# A two-helix minibinder on a CapF C-terminal domain

The starting design is a 65-residue minibinder whose two helices lie across the strands and loops of a CapF C-terminal domain-containing protein from Planctomycetota, annotated as a capsular polysaccharide assembling protein. Every structure and outcome here is computed, and none comes from a laboratory measurement.

Target: MKKASEEPRVIRVHDPLQTWRDGRGWGTNPLKMTGDAEFAPGSLHVVSLKPGAVRGNHHHPDSMEWMLVCDGPAELAWMPVGETEIVRELIAADDPALFRIPPATGHAIRNLATHDITVVSFSNAREPAQVRCVPPLIAGQ

Starting design: SGLERIKAKMARVARLAKRLLEALENDADEEEIKRIARRLARAANDLRREVHEEERRQRRRRRRR

The predicted pose of the binder on its target:
């Protein structure tokens, strides 16, 4: 229990936060951090975006994704594969937004706030395939 | 500890995500979906803040050494 989570060797083998960090912010997979066998979705990711950061710019050819934008303001851009018009949605600072992203739908999100924001993505797929959007729907990193 | 608090918040995010997915798959009404989604968003933001606080605590501990 509490002792096991404080043992450095066990924790260090499985980074206790299982996070990474880059210029966009950090990300984590809570399923790998908690070992919670009761969780039903195949995948779950919580990521942060620093001001101006862009995440996504890909699609999942074979899986659907739910994306919850937990804070804002933010911009979501999306475009189904085979289409040419990018749809852009603005997300308000105090109105979290839940999006259903169908298979083969390019999507990207940009943080328009002056503070970090959080996005939660989940799906029944364990390891959704990713195909990069070329060109990106939102330029930037 | 800070790590135990982070683990607890991750567990809450996972439970709320499961609840939201179940509600979506069972065609729950829009108001129920919104209610669960707002709780999940708050939990995710709370997790982000706790991660930030743990990073600050780790920096302070290194300085005191």
């Amino acid at each position: 229990m509490k002792k096991a989570s404080e043992e450095p060797r066990v924790i260090r083998v499985h980074d206790p936060l299982q996070t990474w960090r880059d210029g966009r912010g950090w990300g984590t997979n809570p399923l790998k951090m908690t070992g919670d066998a009761e969780f039903a979705p195949g995948s779950l990711h919580v990521v942060s975006l620093k001001p101006g950061a862009v995440r996504g710019n890909h699609h999942h050819p074979d899986s659907m994704e739910w994306m919850l934008v937990c804070d804002g303001p933010a911009e979501l851009a999306w475009m189904p594969v085979g289409e040419t018009e990018i749809v852009r949605e603005l997300i308000a600072a105090d109105d979290p937004a839940l999006f259903r992203i169908p298979p083969a739908t390019g999507h990207a999100i940009r943080n328009l706030a002056t503070h970090d924001i959080t996005v939660v993505s989940f799906s029944n797929a364990r390891e959704p395939a990713q195909v990069r959007c070329v060109p990106p729907l939102i330029a930037g990193q | 500890s800070g790590l135990e608090r982070i683990k607890a918040k991750m567990a809450r995010v996972a439970r709320l995500a499961k609840r939201l997915l179940e509600a979506l798959e069972n065609d729950a009404d829009e108001e129920e979906i919104k209610r669960i989604a707002r709780r999940l968003a708050r939990a995710a933001n709370d997790l982000r803040r706790e991660v930030h606080e743990e990073e600050r605590r780790q920096r302070r501990r290194r300085r005191r050494r």

Helix 1 makes mostly nonpolar contacts, running from target Leu17 to target Phe122. Helix 2 adds hydrogen bonds and salt bridges near target Trp26, Asp71 and Thr118. Residues belong to the binder unless marked as the target's. Each mutant is made from the parent sequence, the best design so far, and compared with it.

## The helix 2 tail and the helix 1 face

Q: Glu55 packs against target Arg21 and forms a salt bridge with it. Would Glu55Met strengthen the predicted grip?

A: No, the predicted grip is far weaker, with no reliable pose. Methionine cannot pair with a charge, and this sequence may depend on that pairing.

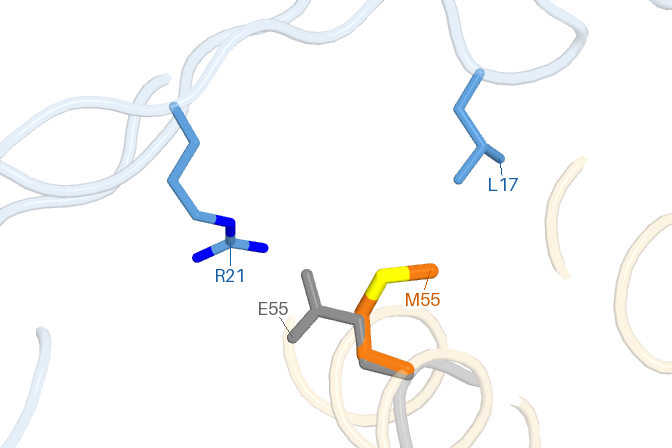
Glu55Met on the parent's pose near target Leu17 and Arg21, with the old side chain gray, the new one orange and target residues blue. The close-ups each come from a single predicted structure, whose polar contacts are dashed; the discussion ignores those that don't recur across predictions.

Q: Ala17 rests on target Leu44, and Ile33 grazes target Leu98. Is Ala17Phe+Ile33Trp predicted to be a poorer binder than the parent sequence?

A: Yes, a poorer one. Phe17 adds target Phe122 and Trp33 settles on target Leu98, but the pose shifts and Met10 and Lys18 lose contacts. The extra bulk probably displaces helix 1.

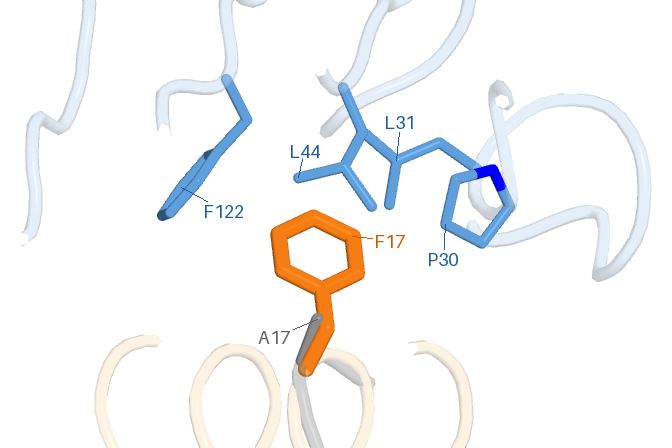
Ala17Phe with target Pro30, Leu31, Leu44 and Phe122.

Q: His52 has no lasting contact with the target. How does modelled binding shift, if at all, with His52Asp?

A: It shifts upward, and this mutant becomes the parent sequence. Asp52 hydrogen-bonds to target Trp26, while Arg48 gains packing on target Ser48 and Thr118. These gains apparently outweigh the like charge of nearby target Asp116.

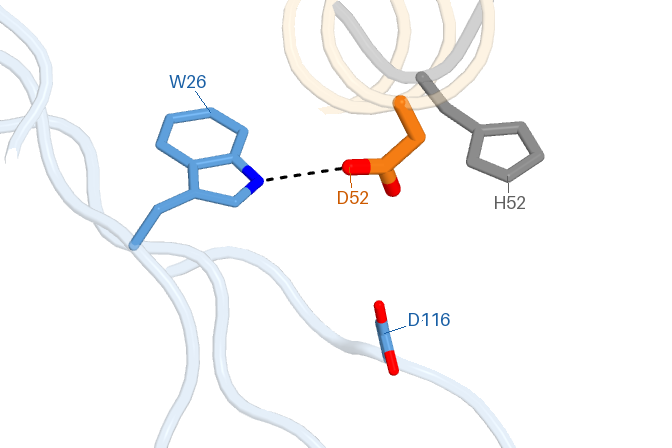
His52Asp with target Trp26 and Asp116.

## Helix 2 and the start of helix 1

Q: Lys7 lies against target Met33. Arg48 packs on target Trp26, Ser48, Asp116 and Thr118, hydrogen-bonds to that threonine and pairs with target Asp71. Is predicted binding worse after Lys7Leu+Arg48Tyr?

A: Yes, far worse, and no convincing pose emerges. A rigid, uncharged ring seems a poor substitute for arginine among these polar residues, though Lys7Leu may contribute.

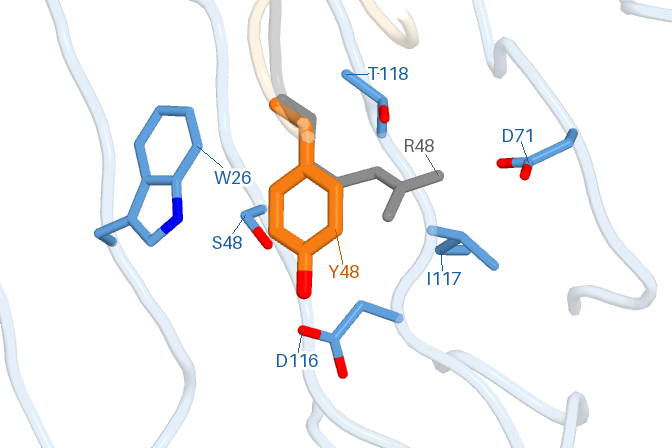
Arg48Tyr on the parent's pose near target Trp26, Asp71, Asp116 and Thr118.

Q: Leu40 touches target Leu68, and Glu55 pairs with target Arg21. What is the net predicted effect of Leu40Val+Glu55Arg?

A: A net loss. Val40 keeps its partner, but Arg55 finds none, perhaps repelled by target Arg21. Glu25's hydrogen bond to target Asn124 and Arg48's salt bridge also disappear.

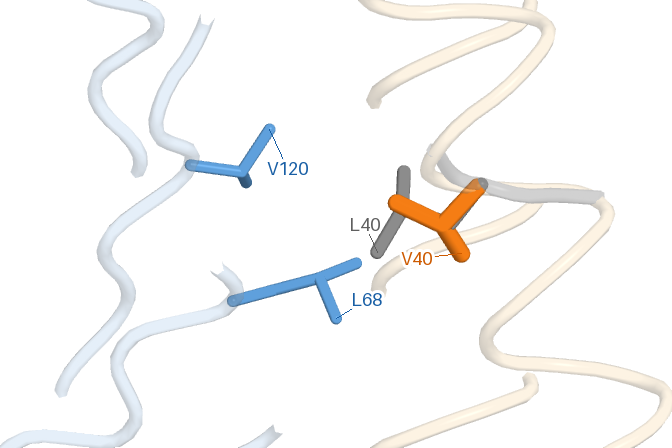
Leu40Val with target Leu68 and Val120.

Q: Met10 covers target Thr28, Pro30 and Met33, and Leu47 meets target Val46. Would Met10Val+Leu47Ser tighten the modelled grip?

A: No, it loosens greatly in the model, leaving the binder's placement uncertain. Both mutations remove nonpolar surface, so either or both could be responsible.

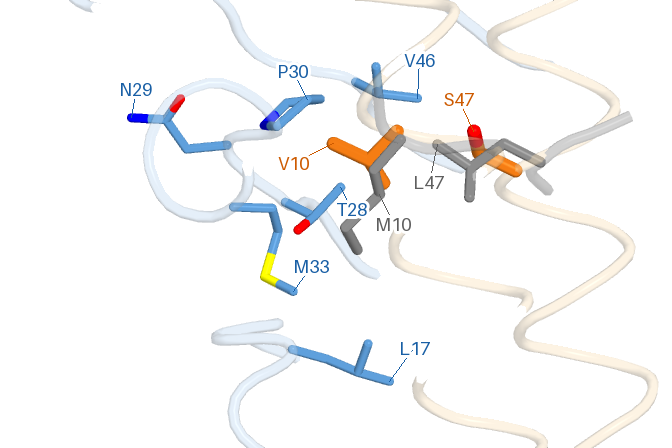
Met10Val+Leu47Ser on the parent's pose near target Thr28, Pro30, Met33 and Val46.

Q: Leu3 packs on target Leu17, and Arg48 sits between target Trp26, Asp71 and Thr118. Is Leu3Arg+Arg48Leu expected to be a poorer binder?

A: Yes, much poorer, without a dependable pose. Leucine at 48 can form neither the hydrogen bond nor the salt bridge, although this pair alone cannot assign the blame.

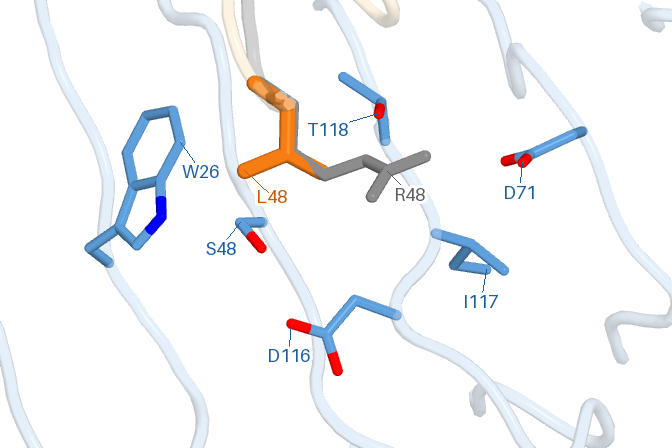
Arg48Leu on the parent's pose near target Trp26, Asp71, Asp116 and Thr118.

Q: Leu3 touches target Leu17, and Asp52 hydrogen-bonds to target Trp26. Which way, if any, does Leu3Tyr+Asp52Phe move predicted binding?

A: Downward. Tyr3 keeps the leucine's contact, but Phe52 makes no stable one. Asn45 loses its hydrogen bond to the backbone of target Cys70, and Arg48 its packing on target Thr118. Position 52 is therefore the likelier cause.

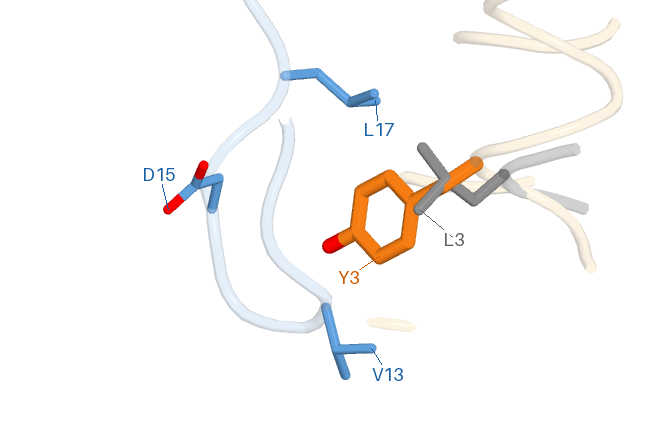
Leu3Tyr with target Val13, Asp15 and Leu17.

Q: Take Leu3 again, resting on target Leu17. Is computed binding worse after Leu3Arg alone?

A: No, it is about the same, and the parent sequence stays. Arg3 only brushes target Pro16 and Leu17, so packing here seems dispensable. This points to Arg48Leu as the main trouble in the earlier pair.

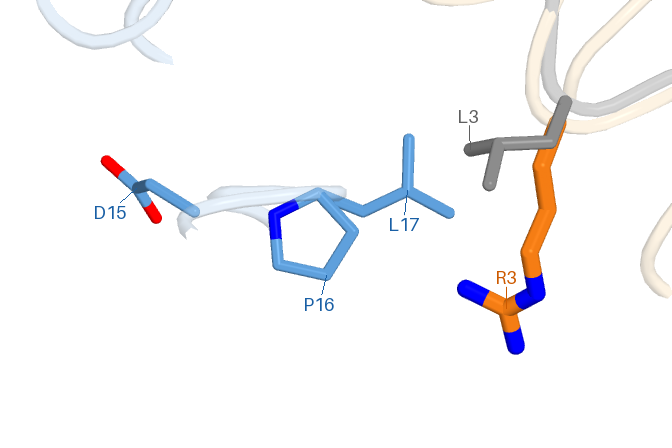
Leu3Arg with target Asp15, Pro16 and Leu17.

## The end of helix 1 and the Trp26 patch

Q: Leu21 contacts target Pro41 and Phe122, and Leu24 contacts target Trp66, Leu98 and Phe122. What net effect is predicted for Leu21Ser+Leu24Phe?

A: A large loss, with no trustworthy pose. Serine may leave the nonpolar patch uncovered, phenylalanine may crowd it, or both.

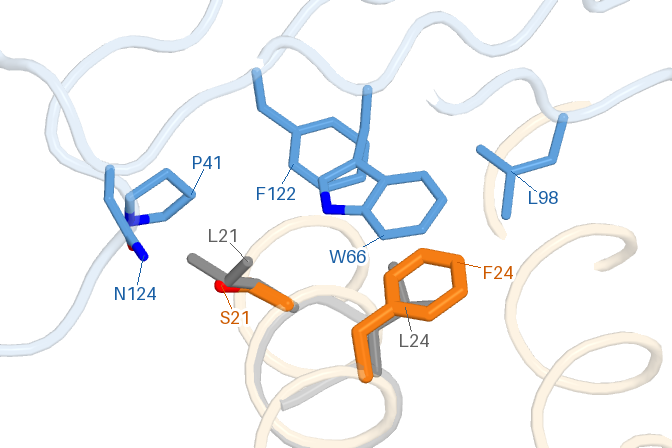
Leu21Ser+Leu24Phe on the parent's pose near target Pro41, Trp66, Leu98 and Phe122.

Q: Would Leu21Val, at that same contact with target Pro41 and Phe122, strengthen the predicted hold?

A: No, it weakens it. Val21 reaches both partners, yet Glu25's hydrogen bond and Arg48's salt bridge are lost. The shorter, branched side chain may seat the helix less well.

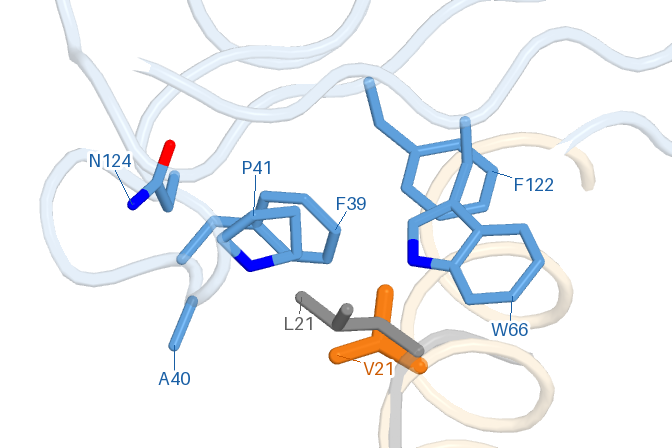
Leu21Val with target Pro41, Phe122 and Asn124.

Q: Asn45 hydrogen-bonds to target Thr118 and the backbone of target Cys70, and Val51 leans on target Trp26. Is Asn45Gln+Val51Leu a poorer binder in the model?

A: Yes, far poorer. Gln45 trades both bonds for packing on target Cys70 and a bond to target Asp71. Leu51 adds target Leu17 and Ala17 gains target Pro41, but Leu24, Leu47 and Arg48 each lose a contact. The longer side chains plausibly disturb a close fit.

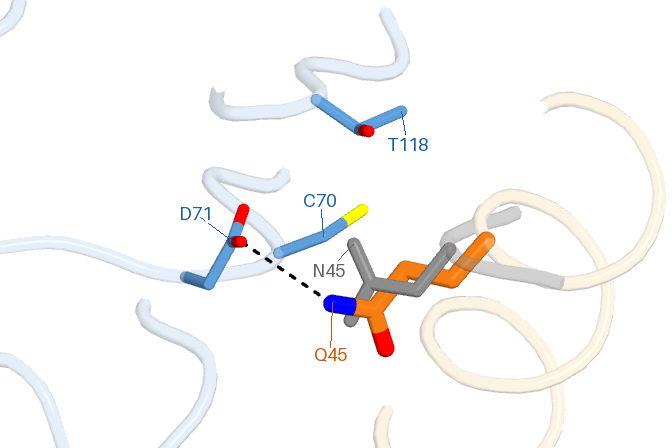
Asn45Gln with target Cys70, Asp71 and Thr118.

Q: Ala44 skims target Cys70, Thr118 and Val120, and Asp52 bonds to target Trp26. How does predicted binding respond to Ala44Phe+Asp52Ala?

A: It drops sharply, and no credible pose remains. Alanine gives up the hydrogen bond, but the starting design docks without it, so crowding by Phe44 is a reasonable suspect.

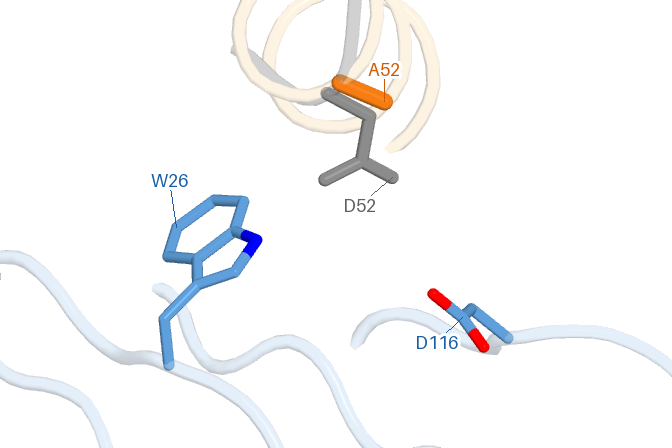
Asp52Ala on the parent's pose near target Trp26 and Asp116.

Q: Leu21 sits on target Pro41 and Phe122, and Glu55 pairs with target Arg21. Is predicted binding worse after Leu21Tyr+Glu55Met?

A: No, it is better, and this mutant becomes the parent sequence. Tyr21 keeps both partners and adds target Ala40, while Met55 spreads over target Leu17, Thr19, Arg21 and Trp26. Glu54 gains target Leu17, and Glu25 loses its hydrogen bond.

Broader packing may compensate for the lost polar contacts. Glu55Met alone fares badly in the starting design, so its value seems to depend on Tyr21, Asp52 or both. Neither new mutation can take sole credit.

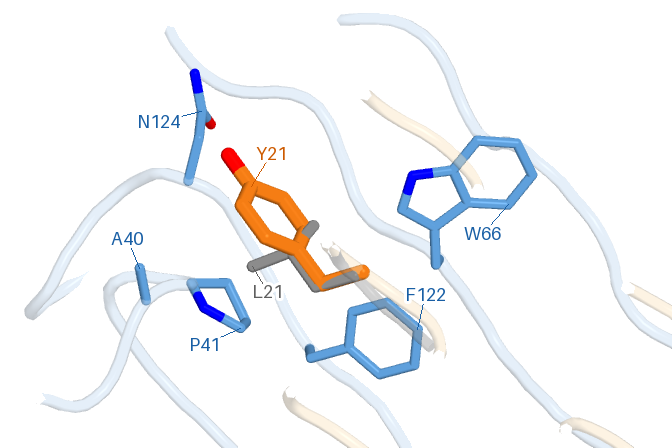
Leu21Tyr with target Ala40, Pro41 and Phe122.

## The middle and rim of the interface

Q: Lys18 lies on target Phe39, and Ala41 fits against target Cys70 and Pro96. What is the net computed effect of Lys18Arg+Ala41Arg?

A: A large loss, with the pose left in doubt. The change at 18 is conservative, so a long, charged side chain in alanine's small space is the likelier problem.

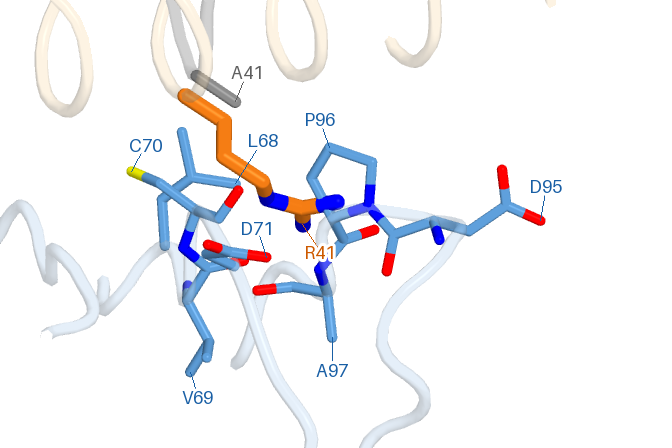
Ala41Arg on the parent's pose near target Cys70, Asp71 and Pro96.

Q: Arg48 still packs on target Trp26, Ser48, Asp116 and Thr118, with its hydrogen bond to the threonine but no salt bridge. Would Arg48Gln strengthen the predicted grip?

A: No, it weakens it greatly, and no reliable pose is found. This single mutation suggests that polarity is not enough: the site probably needs arginine's reach and charged, flat tip.

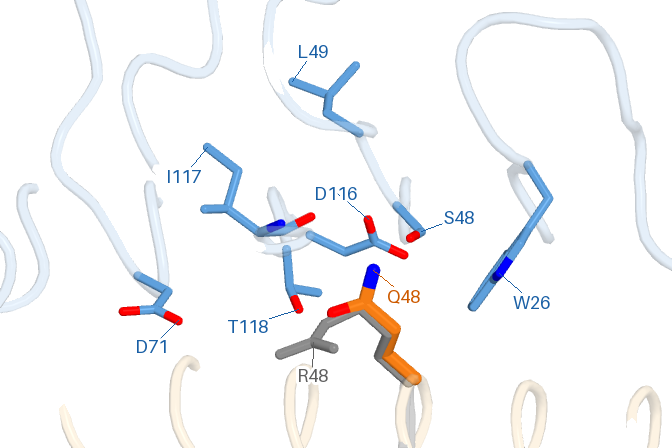
Arg48Gln on the parent's pose near target Trp26, Ser48, Asp116 and Thr118.

Q: Ala14 grazes target Pro30, Leu31, Phe39 and Leu44, and Ala44 grazes target Cys70, Thr118 and Val120. Is Ala14Val+Ala44Gly predicted to be a poorer binder?

A: No, an equivalent one, and it is not carried forward. Val14 packs on target Pro30, Leu31 and Phe39, Ala17 gains target Phe39, and Gly44 makes only faint contact. Either both mutations are neutral or their effects cancel.

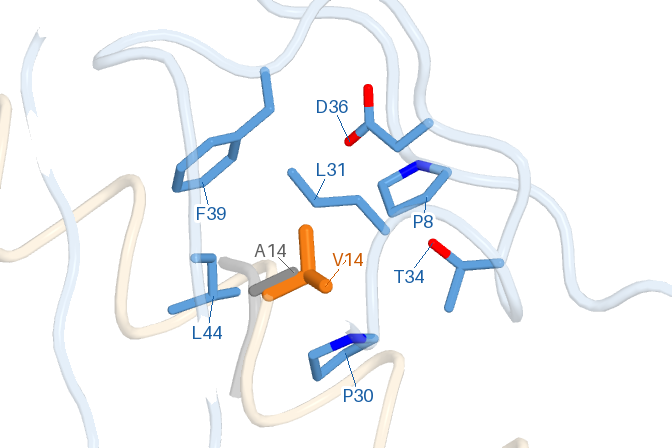
Ala14Val with target Pro30, Leu31, Phe39 and Leu44.

Q: Leu24 packs on target Trp66, Leu98 and Phe122, while Arg38 has no regular partner. How does modelled binding shift, if at all, with Leu24Asp+Arg38Leu?

A: It hardly shifts, so the parent sequence stays. Asp24 hydrogen-bonds to target Trp66 and forms a salt bridge with target Arg100, while Leu38 brushes target Pro96. Ile6 and Ala17 also gain packing. Polar partners seem able to replace the nonpolar contacts at 24.

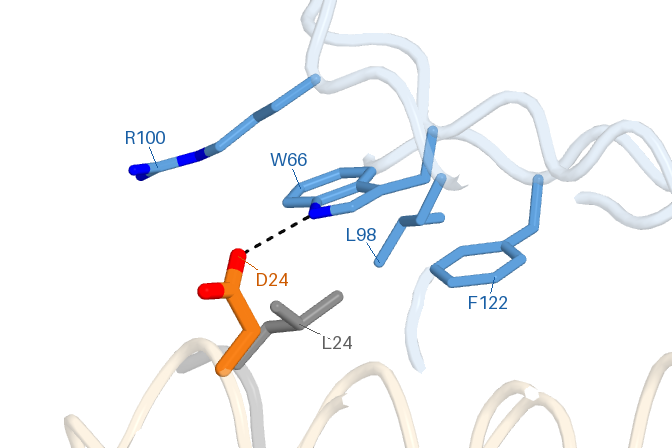
Leu24Asp with target Trp66, Leu98, Arg100 and Phe122.

Q: Ala14 lightly touches target Pro30, Leu31, Phe39 and Leu44. Is predicted binding worse after Ala14Val alone?

A: No, it is about the same, and the mutation is not kept. Val14 packs on target Pro30 and Leu31, and Ala17 gains target Phe39. The contacts do not explain why this brings no benefit.

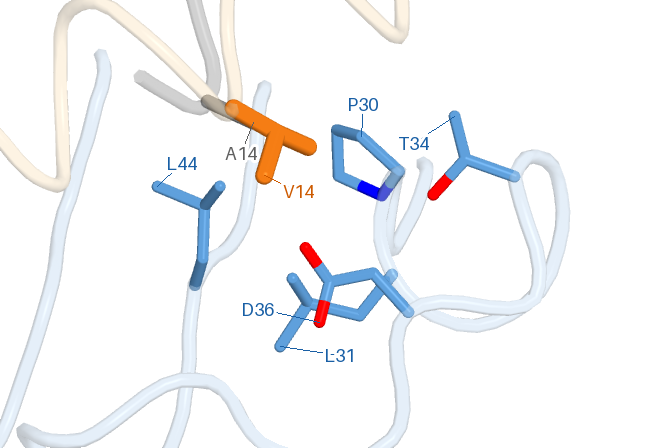
Ala14Val with target Pro30, Leu31 and Leu44.

## What this target asks of a binder

The best design carries Leu21Tyr+His52Asp+Glu55Met. It is predicted to bind better than the starting design, with a confidently modelled interface.

Final design: SGLERIKAKMARVARLAKRLYEALENDADEEEIKRIARRLARAANDLRREVDEEMRRQRRRRRRR

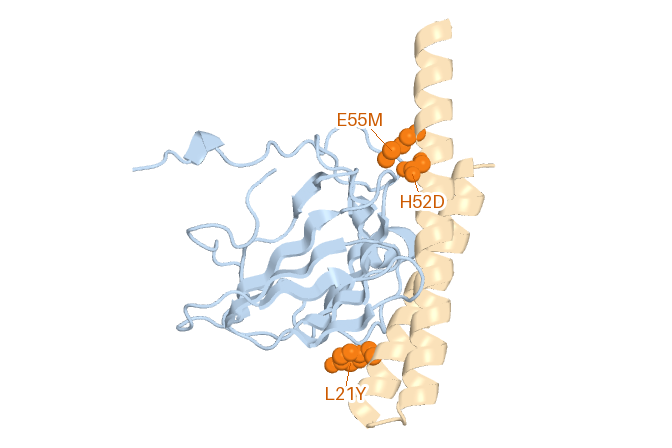
The final complex, with the target pale blue, the binder pale orange and side chains that differ from the start as orange spheres.

On helix 2, the predictions favor arginine at 48, reaching across target Trp26 to Thr118, and aspartate at 52 to hydrogen-bond with that tryptophan. They favor methionine at 55 in the company of Tyr21 and Asp52. Evidence from paired mutations also supports keeping Asn45 for its hydrogen bonds, Leu47 and Val51 for packing, and small residues at 41 and 44.

On helix 1, they favor a large side chain at 21, over target Pro41 and Phe122, and, less certainly, methionine at 10 and alanine at 17. Position 3 tolerates arginine and position 14 valine. Position 24 accepts leucine or, at least alongside Leu38, an aspartate paired with target Arg100.

The predictions argue against replacing Arg48, shrinking position 21, putting a positive charge at 55 opposite target Arg21, and adding bulk where alanines lie close to the target.